The starting design is a 69-residue minibinder of three helices, set against a Deinococcus protein, the phage protein Gp138 N-terminal domain-containing protein.

Target sequence: MITTAQLQSLTRPQLKRVFEALGNDLLIVRPTTTVNADGFDSPGVEVSAIVRGLLLPISTDRRVKLAATGGQLAIPAFEALLPHDAPVTEPGFVIRLAGVNYYPTADAIDEGSQGVLLVVPLAAPGNRG

Starting design: SDEEVAELYRAGGPEMAQGLLRIDGAATRAERELRAIDPNDPERQRVIDEELDEVLAGYRTAREVVERQ

Co-folded model of the target and the binder:
Amino acid sequence: MITTAQLQSLTRPQLKRVFEALGNDLLIVRPTTTVNADGFDSPGVEVSAIVRGLLLPISTDRRVKLAATGGQLAIPAFEALLPHDAPVTEPGFVIRLAGVNYYPTADAIDEGSQGVLLVVPLAAPGNRG
Amino acid sequence: SDEEVAELYRAGGPEMAQGLLRIDGAATRAERELRAIDPNDPERQRVIDEELDEVLAGYRTAREVVERQ
């Protein structure tokens, strides 16, 4: 019998190889607050992590699992496939690639529930942002 | 490798081994293709799509074996 831990140990390194070979550096961007020289809070954003992953348009096969939630505007258009340890389990981030911001349409999904692969469904960007 | 496949058959059976080998094969081919394909070549995306399909199919196969246990 293969345990979940054994599956993780056999698949996580191979998925890392795939992400390194085929993926892109994706910026995880989150809001932040800094205290300026006057002592007041100053809202902003920062890159909280850089993750090697795949940002892809959603194929027909994968759309079945993501289910449309209404009209066309509710359907995610892209998804990010990320390593199991990507810091995307807390909501409130944007994924940036090549200067384009992609906004999550739902929380990150542990694909297959085995702690191996994370999927973030993403809205289509507007006119480049 | 042959020894890794035999161990996978003993631990998870032939379906698990097939799933894991698809992932390994895809990773190995992907590493080779990165070094061979011009980053600006439009065929790069086709290779990504093909190898990603193999990875996802292999992972789903392996996951389904675990779920049936």

Every structure and effect described here is computed rather than measured.

The binder's first helix and C-terminus meet the target's N-terminal residues, M1 and I2. Its second helix runs along the target from L10 to L22, placing D24, T28 and E31 around target R17. Its third helix sets leucines against target L54, L56 and L81, and Y59 against target E111. Each step alters the working design, the best one so far.

Applied to the starting binder, E31->R is predicted to be detrimental to binding. The glutamate, in the second helix, lies against target R17 and forms a salt bridge with it. Arginine pairs with target E20 instead, and binder T28 loses its hydrogen bond to R17. The new pair apparently cannot repay these losses, and E31 stays.

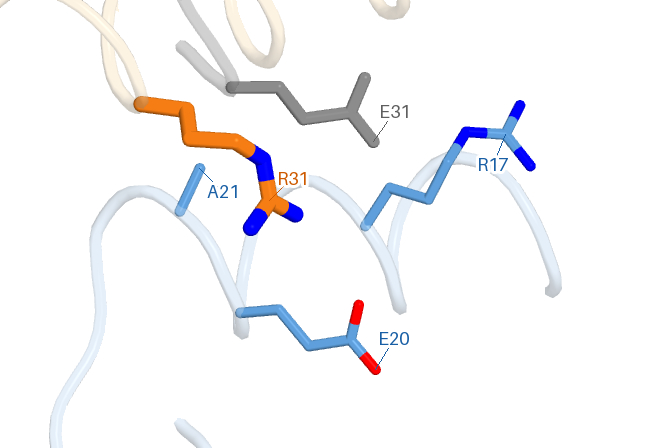
E31->R beside target R17, E20 and A21, with the old side chain gray, the new one orange and target residues blue. Each close-up shows one of several predicted models, with close polar atoms joined by dashes; the description keeps to bonds found in a majority of the models.

As for Y59->F, in the third helix, the binder ends up with far worse predicted binding. The ring still touches target E111 and L117 and trades V116 for L15, but it cannot hydrogen bond to the E111 backbone. The missing hydroxyl is the likely cause, and tyrosine is retained.

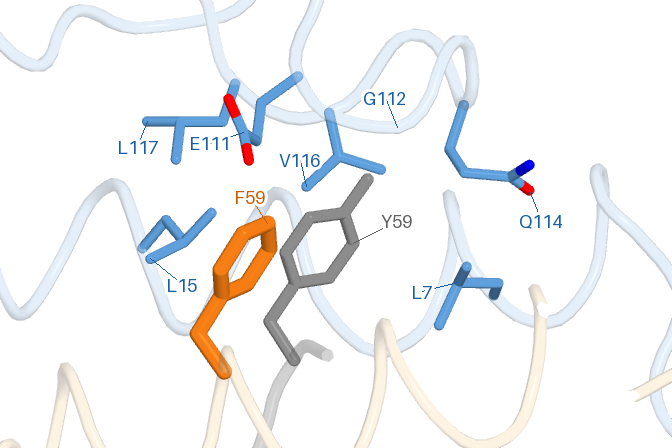
Y59->F among target L15, E111, V116 and L117.

If the binder is edited by A27->H, D49->A and R63->L together, it is expected to bind less strongly. H27, in the second helix, adds contact with target V18. In the third, L63 adds contact with target E111, while position 49 stays clear of the interface. Binder T28 and E31 lose their polar bonds to target R17, which may explain the decline, though this step cannot single out a substitution. The set is dropped.

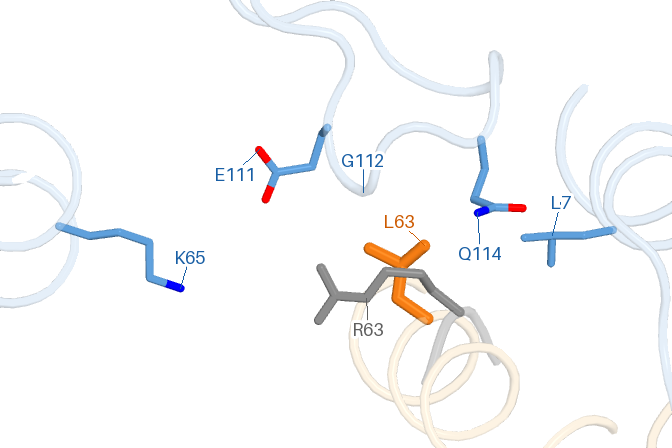
R63->L near target K65, E111, G112 and Q114.

If the binder undergoes A27->W, its complex is predicted to form far less readily. Alanine fits directly against target R17, and with tryptophan there is no reliable placement of the binder. The indole is probably too large for the space, so A27 stays.

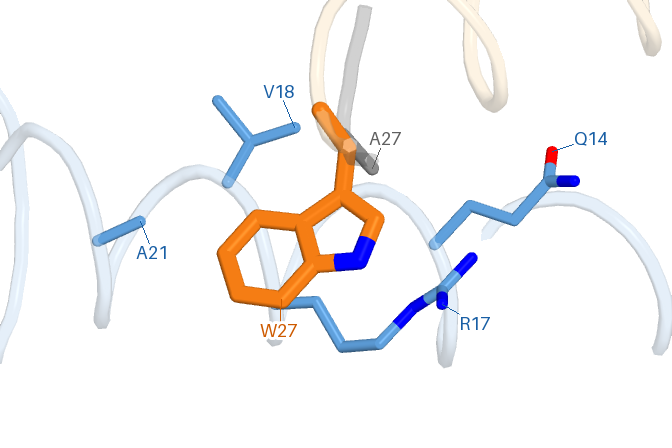
A27->W beside target Q14, R17, V18 and A21.

The predicted change in binding for D53->T is negligible. Neither side chain at this third-helix position makes lasting contact with the target, and the substitution is not kept.

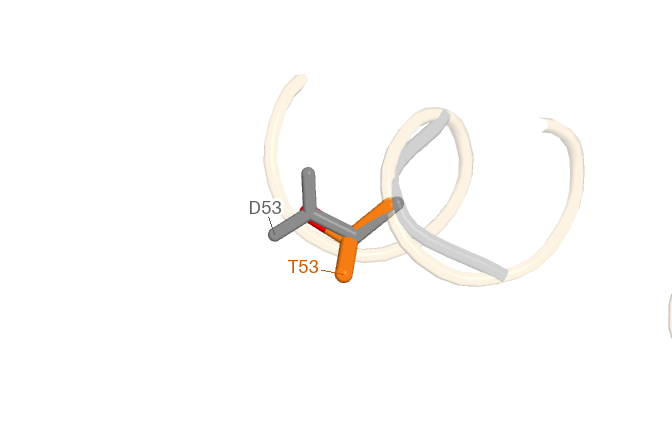
D53->T, with no target residue near enough to draw.

Applied alone, R63->L is predicted to benefit binding. Arginine rests on target G112 and Q114, with its positive charge close to that of target K65. Leucine lies against E111 and G112, plausibly covering the surface without the repulsion. Although binder V66 loses contact with target L7, L63 joins the working design.

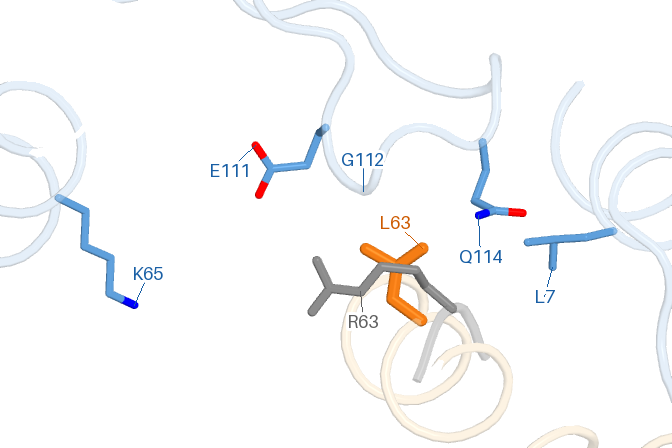
R63->L with target L7, K65, E111, G112 and Q114.

As for A27->H, this working design ends up binding far worse in the prediction. Where alanine sat against target R17, histidine leaves no dependable bound arrangement. Crowding is again a reasonable inference, although histidine did find a place in the earlier triple substitution. Alanine remains.

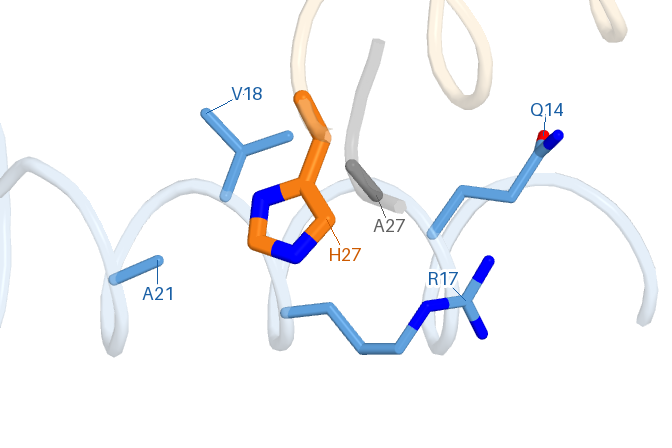
A27->H beside target Q14, R17, V18 and A21.

If edited by E33->Q, the binder is expected to bind about as strongly as before. This second-helix position has no steady partner on the target with or without its charge, and the working design is unchanged.

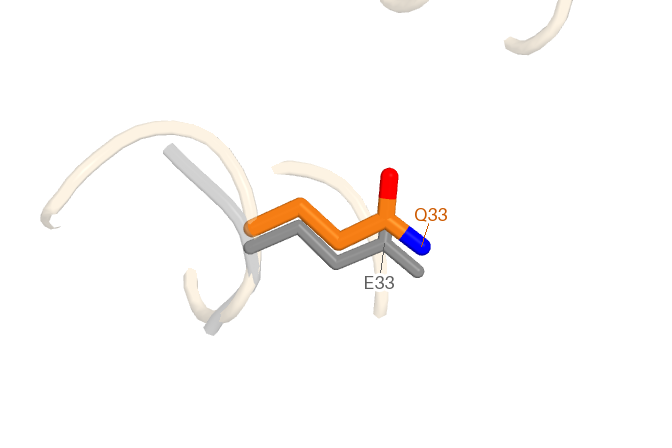
E33->Q, with no target residue within drawing range.

If the binder undergoes Y59->F with L63 now in place, the modelled complex forms less readily. Phenylalanine preserves the ring's contacts with target E111, V116 and L117, but the backbone hydrogen bond disappears, as does a salt bridge from binder R60 to target E111. A decline despite preserved packing strengthens the case for the hydroxyl, and Y59 stays.

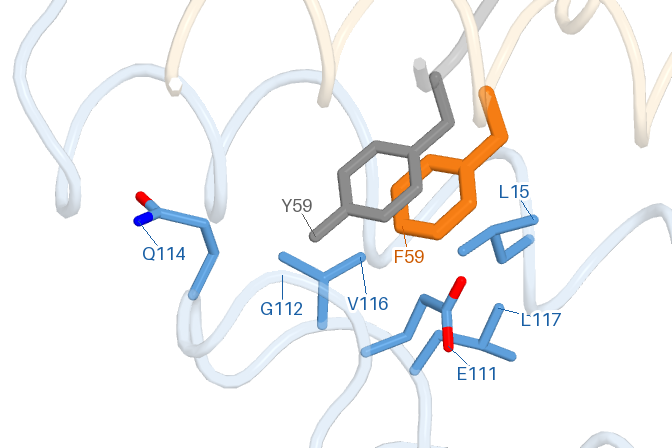
Y59->F against target E111, V116 and L117.

For E51->K, the computed change in binding is close to none. Glutamate, in the third helix, only grazes target L22, whereas lysine settles against it. Binder R60 meanwhile loses its salt bridge to target E111. These effects may cancel or may both be small, and the substitution is left out.

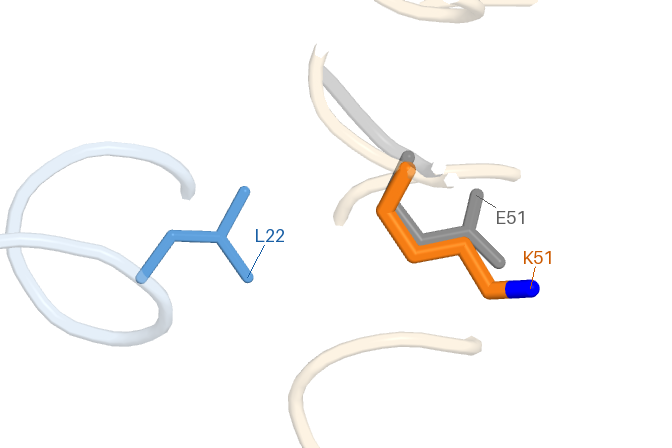
E51->K next to target L22.

Applied to the working design, A27->L is predicted to be highly detrimental to binding. Leucine reaches target V18 as well as R17, and new nonpolar contacts appear along the binder's third helix. However, binder D24 and A30 lose their packing against target Q14 and L22, respectively, and binder Y59 loses its hydrogen bond. Bulk at position 27 seems to shift the wider interface, so alanine is kept.

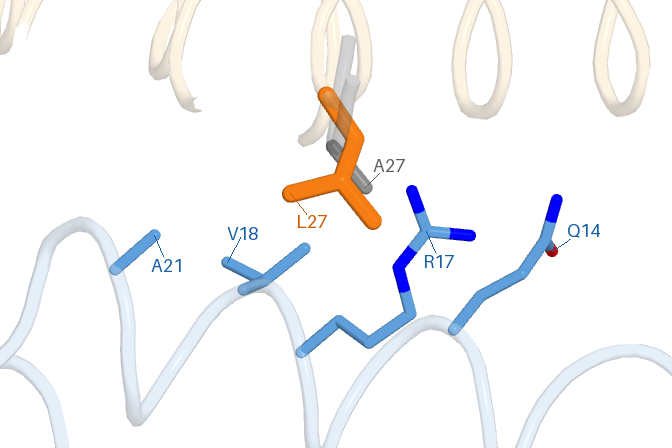
A27->L beside target Q14, R17, V18 and A21.

As for A11->N, in the first helix, predicted binding ends up about where it was. Packing against target I2 is lost, as is the hydrogen bond from binder D24 to target Q14. The bond to target M1 survives, presumably because it joins backbone to backbone. The substitution is not adopted.

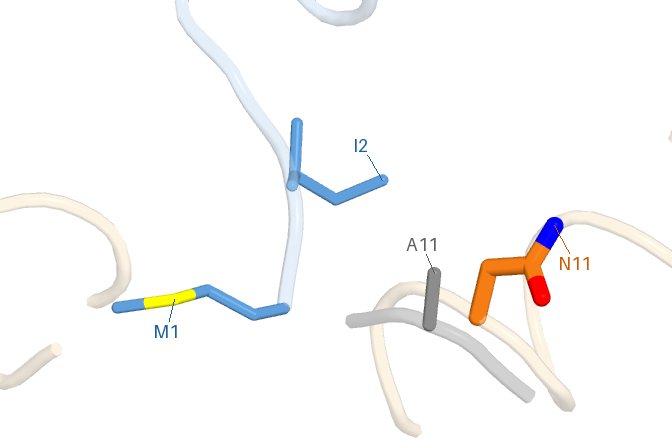
A11->N next to target M1 and I2.

If edited by T28->K, A30->T and Q69->M, the binder is expected to bind far less strongly. Beforehand, T28 hydrogen bonds to target R17, A30 touches target L22, and the terminal Q69 holds target M1 and I2. The variant cannot be placed with confidence, so no new contacts explain the result. Lysine beside R17 could be repulsive, but its effect is not isolated. All three are discarded.

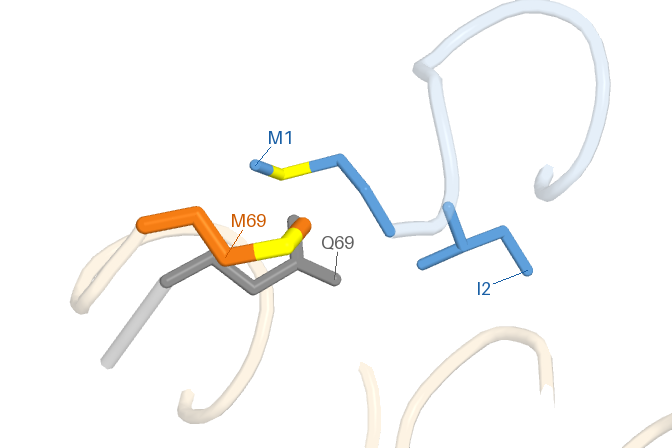
Q69->M next to target M1 and I2.

If the binder undergoes I48->Y, its complex is predicted to form less readily. Tyrosine keeps this third-helix position against target L22 and adds a hydrogen bond to that residue's backbone. Further along, binder L56 leaves target L81 and binder R60 loses its salt bridge to target E111. Accommodating the ring may displace the helix, and I48 stays.

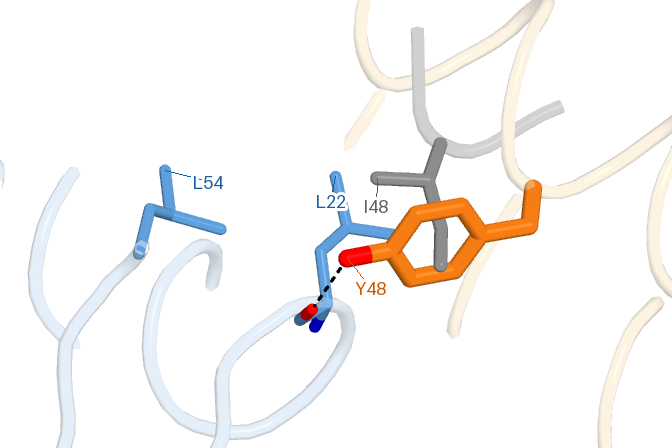
I48->Y near target L22 and L54.

The predicted change for L52->M, V66->I and E67->G, all in the third helix, is an increase in binding. Flexible methionine keeps leucine's contacts with target L54 and L56 and also reaches L81. I66 rests on target I2, which valine only brushed, and position 67 has no steady contact in either form. Better nonpolar packing is a plausible cause, though the credit belongs to the group. All three are carried forward.

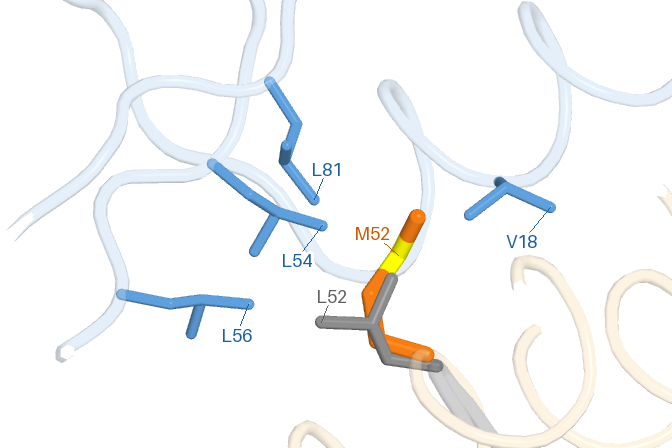
L52->M among target V18, L54, L56 and L81.

Applied together, the reversions M52->L, L63->R and G67->E are predicted to harm binding greatly. Positions 52 and 63 keep their target neighbours, position 67 still has none, and binder Y59 trades target L117 for G112. These contacts do little to explain so large a loss. Restoring the charge at 63 may contribute, given the earlier step with R63->L alone. The working design stands.

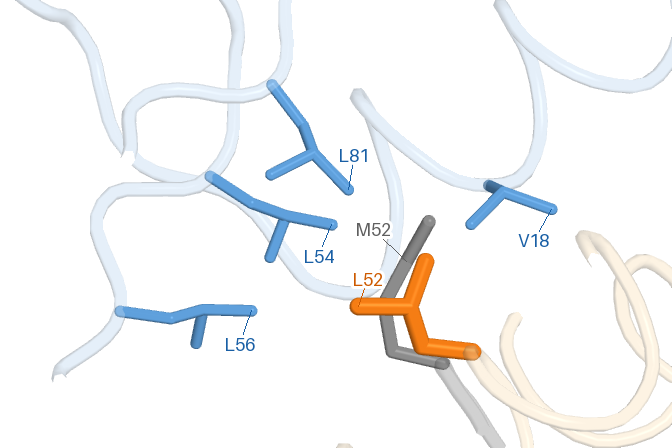
M52->L among target V18, L54, L56 and L81.

As for L34->S, in the second helix, the binder ends up with better predicted binding. Leucine touches target A21 and L22, while serine touches only A21, and binder I23 gains contact with target Q14. A smaller side chain may let the helix seat more comfortably, though the contacts do not establish this. S34 enters the working design.

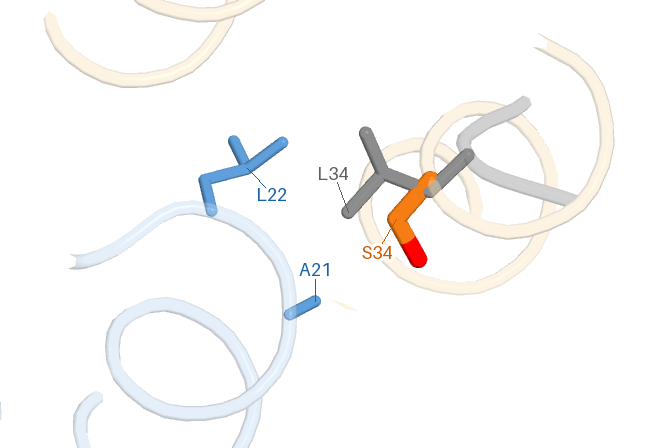
L34->S beside target A21 and L22.

If edited by E31->N, I48->L and E51->D, the binder is expected to bind much less strongly. L48 and D51 both lie against target L22, but the short, neutral N31 scarcely reaches target R17 and forms no salt bridge. Binder Q69 also loses its hydrogen bond to target I2. The lost charge pair is a likely contributor, as with E31->R, though it is not tested separately here. The set is dropped.

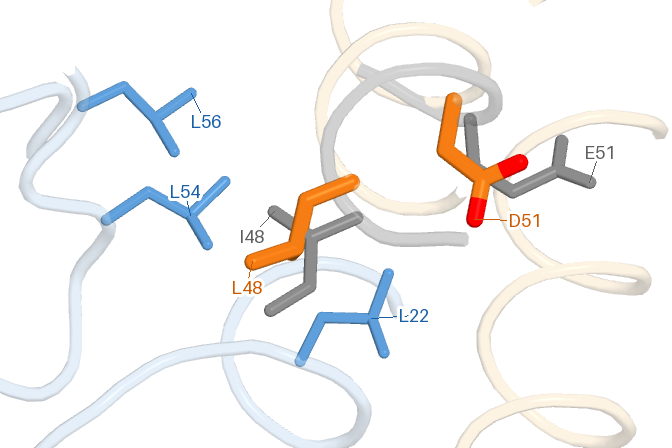
I48->L and E51->D near target L22, L54 and L56.

For L8->I, G12->H and Q69->M, the computed change in binding is negligible. In the first helix, position 8 gives up target L10, while H12 leans on target I2, which glycine hardly met. M69 loses glutamine's hold on target M1 and I2. Gains and losses may balance, and none of the three is kept.

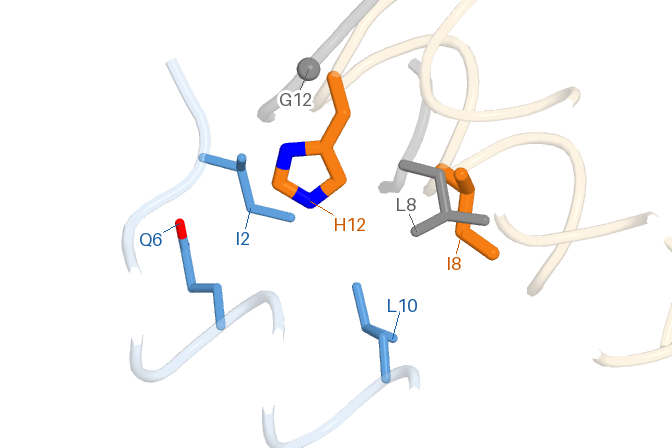
G12->H and L8->I near target I2, Q6 and L10.

The best design overall carries L34->S, L52->M, R63->L, V66->I and E67->G, and is predicted to bind far better than the start, with a confidently modelled interface.

Final design: SDEEVAELYRAGGPEMAQGLLRIDGAATRAERESRAIDPNDPERQRVIDEEMDEVLAGYRTALEVIGRQ

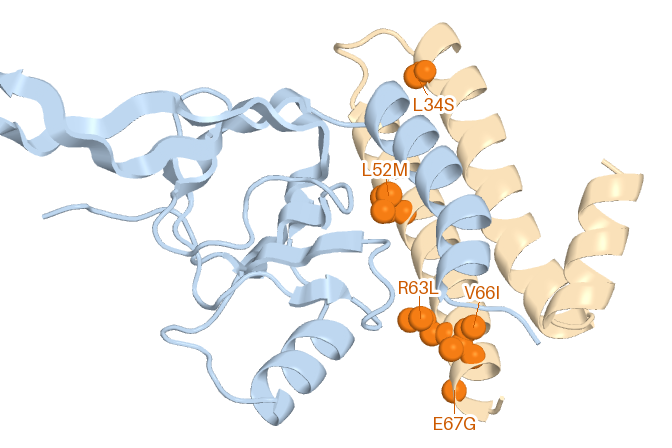
The final complex, with the target pale blue, the binder pale orange and side chains that differ from the start as orange spheres.

Against this target, the predictions favor two polar anchors amid nonpolar packing. One surrounds target R17 with acidic D24 and E31, hydrogen-bonding T28 and a small alanine at 27. The other is binder Y59, whose ring lies on target V116 and L117 while its hydroxyl bonds to the backbone of target E111, the salt-bridge partner of binder R60. Around these anchors, the predictions prefer leucine to arginine at binder position 63, near target K65, and serine to leucine at 34. They also favor M52 on the target's leucine patch and I66 by its N-terminus, as a set with G67.

The changes to avoid, by the same predictions, are enlarging binder residue 27, giving up the acid at 31, removing the hydroxyl at 59 and placing tyrosine at 48. The substitutions tried alone at 11, 33, 51 and 53 matter little, and an added contact tends not to pay when it disturbs an anchor.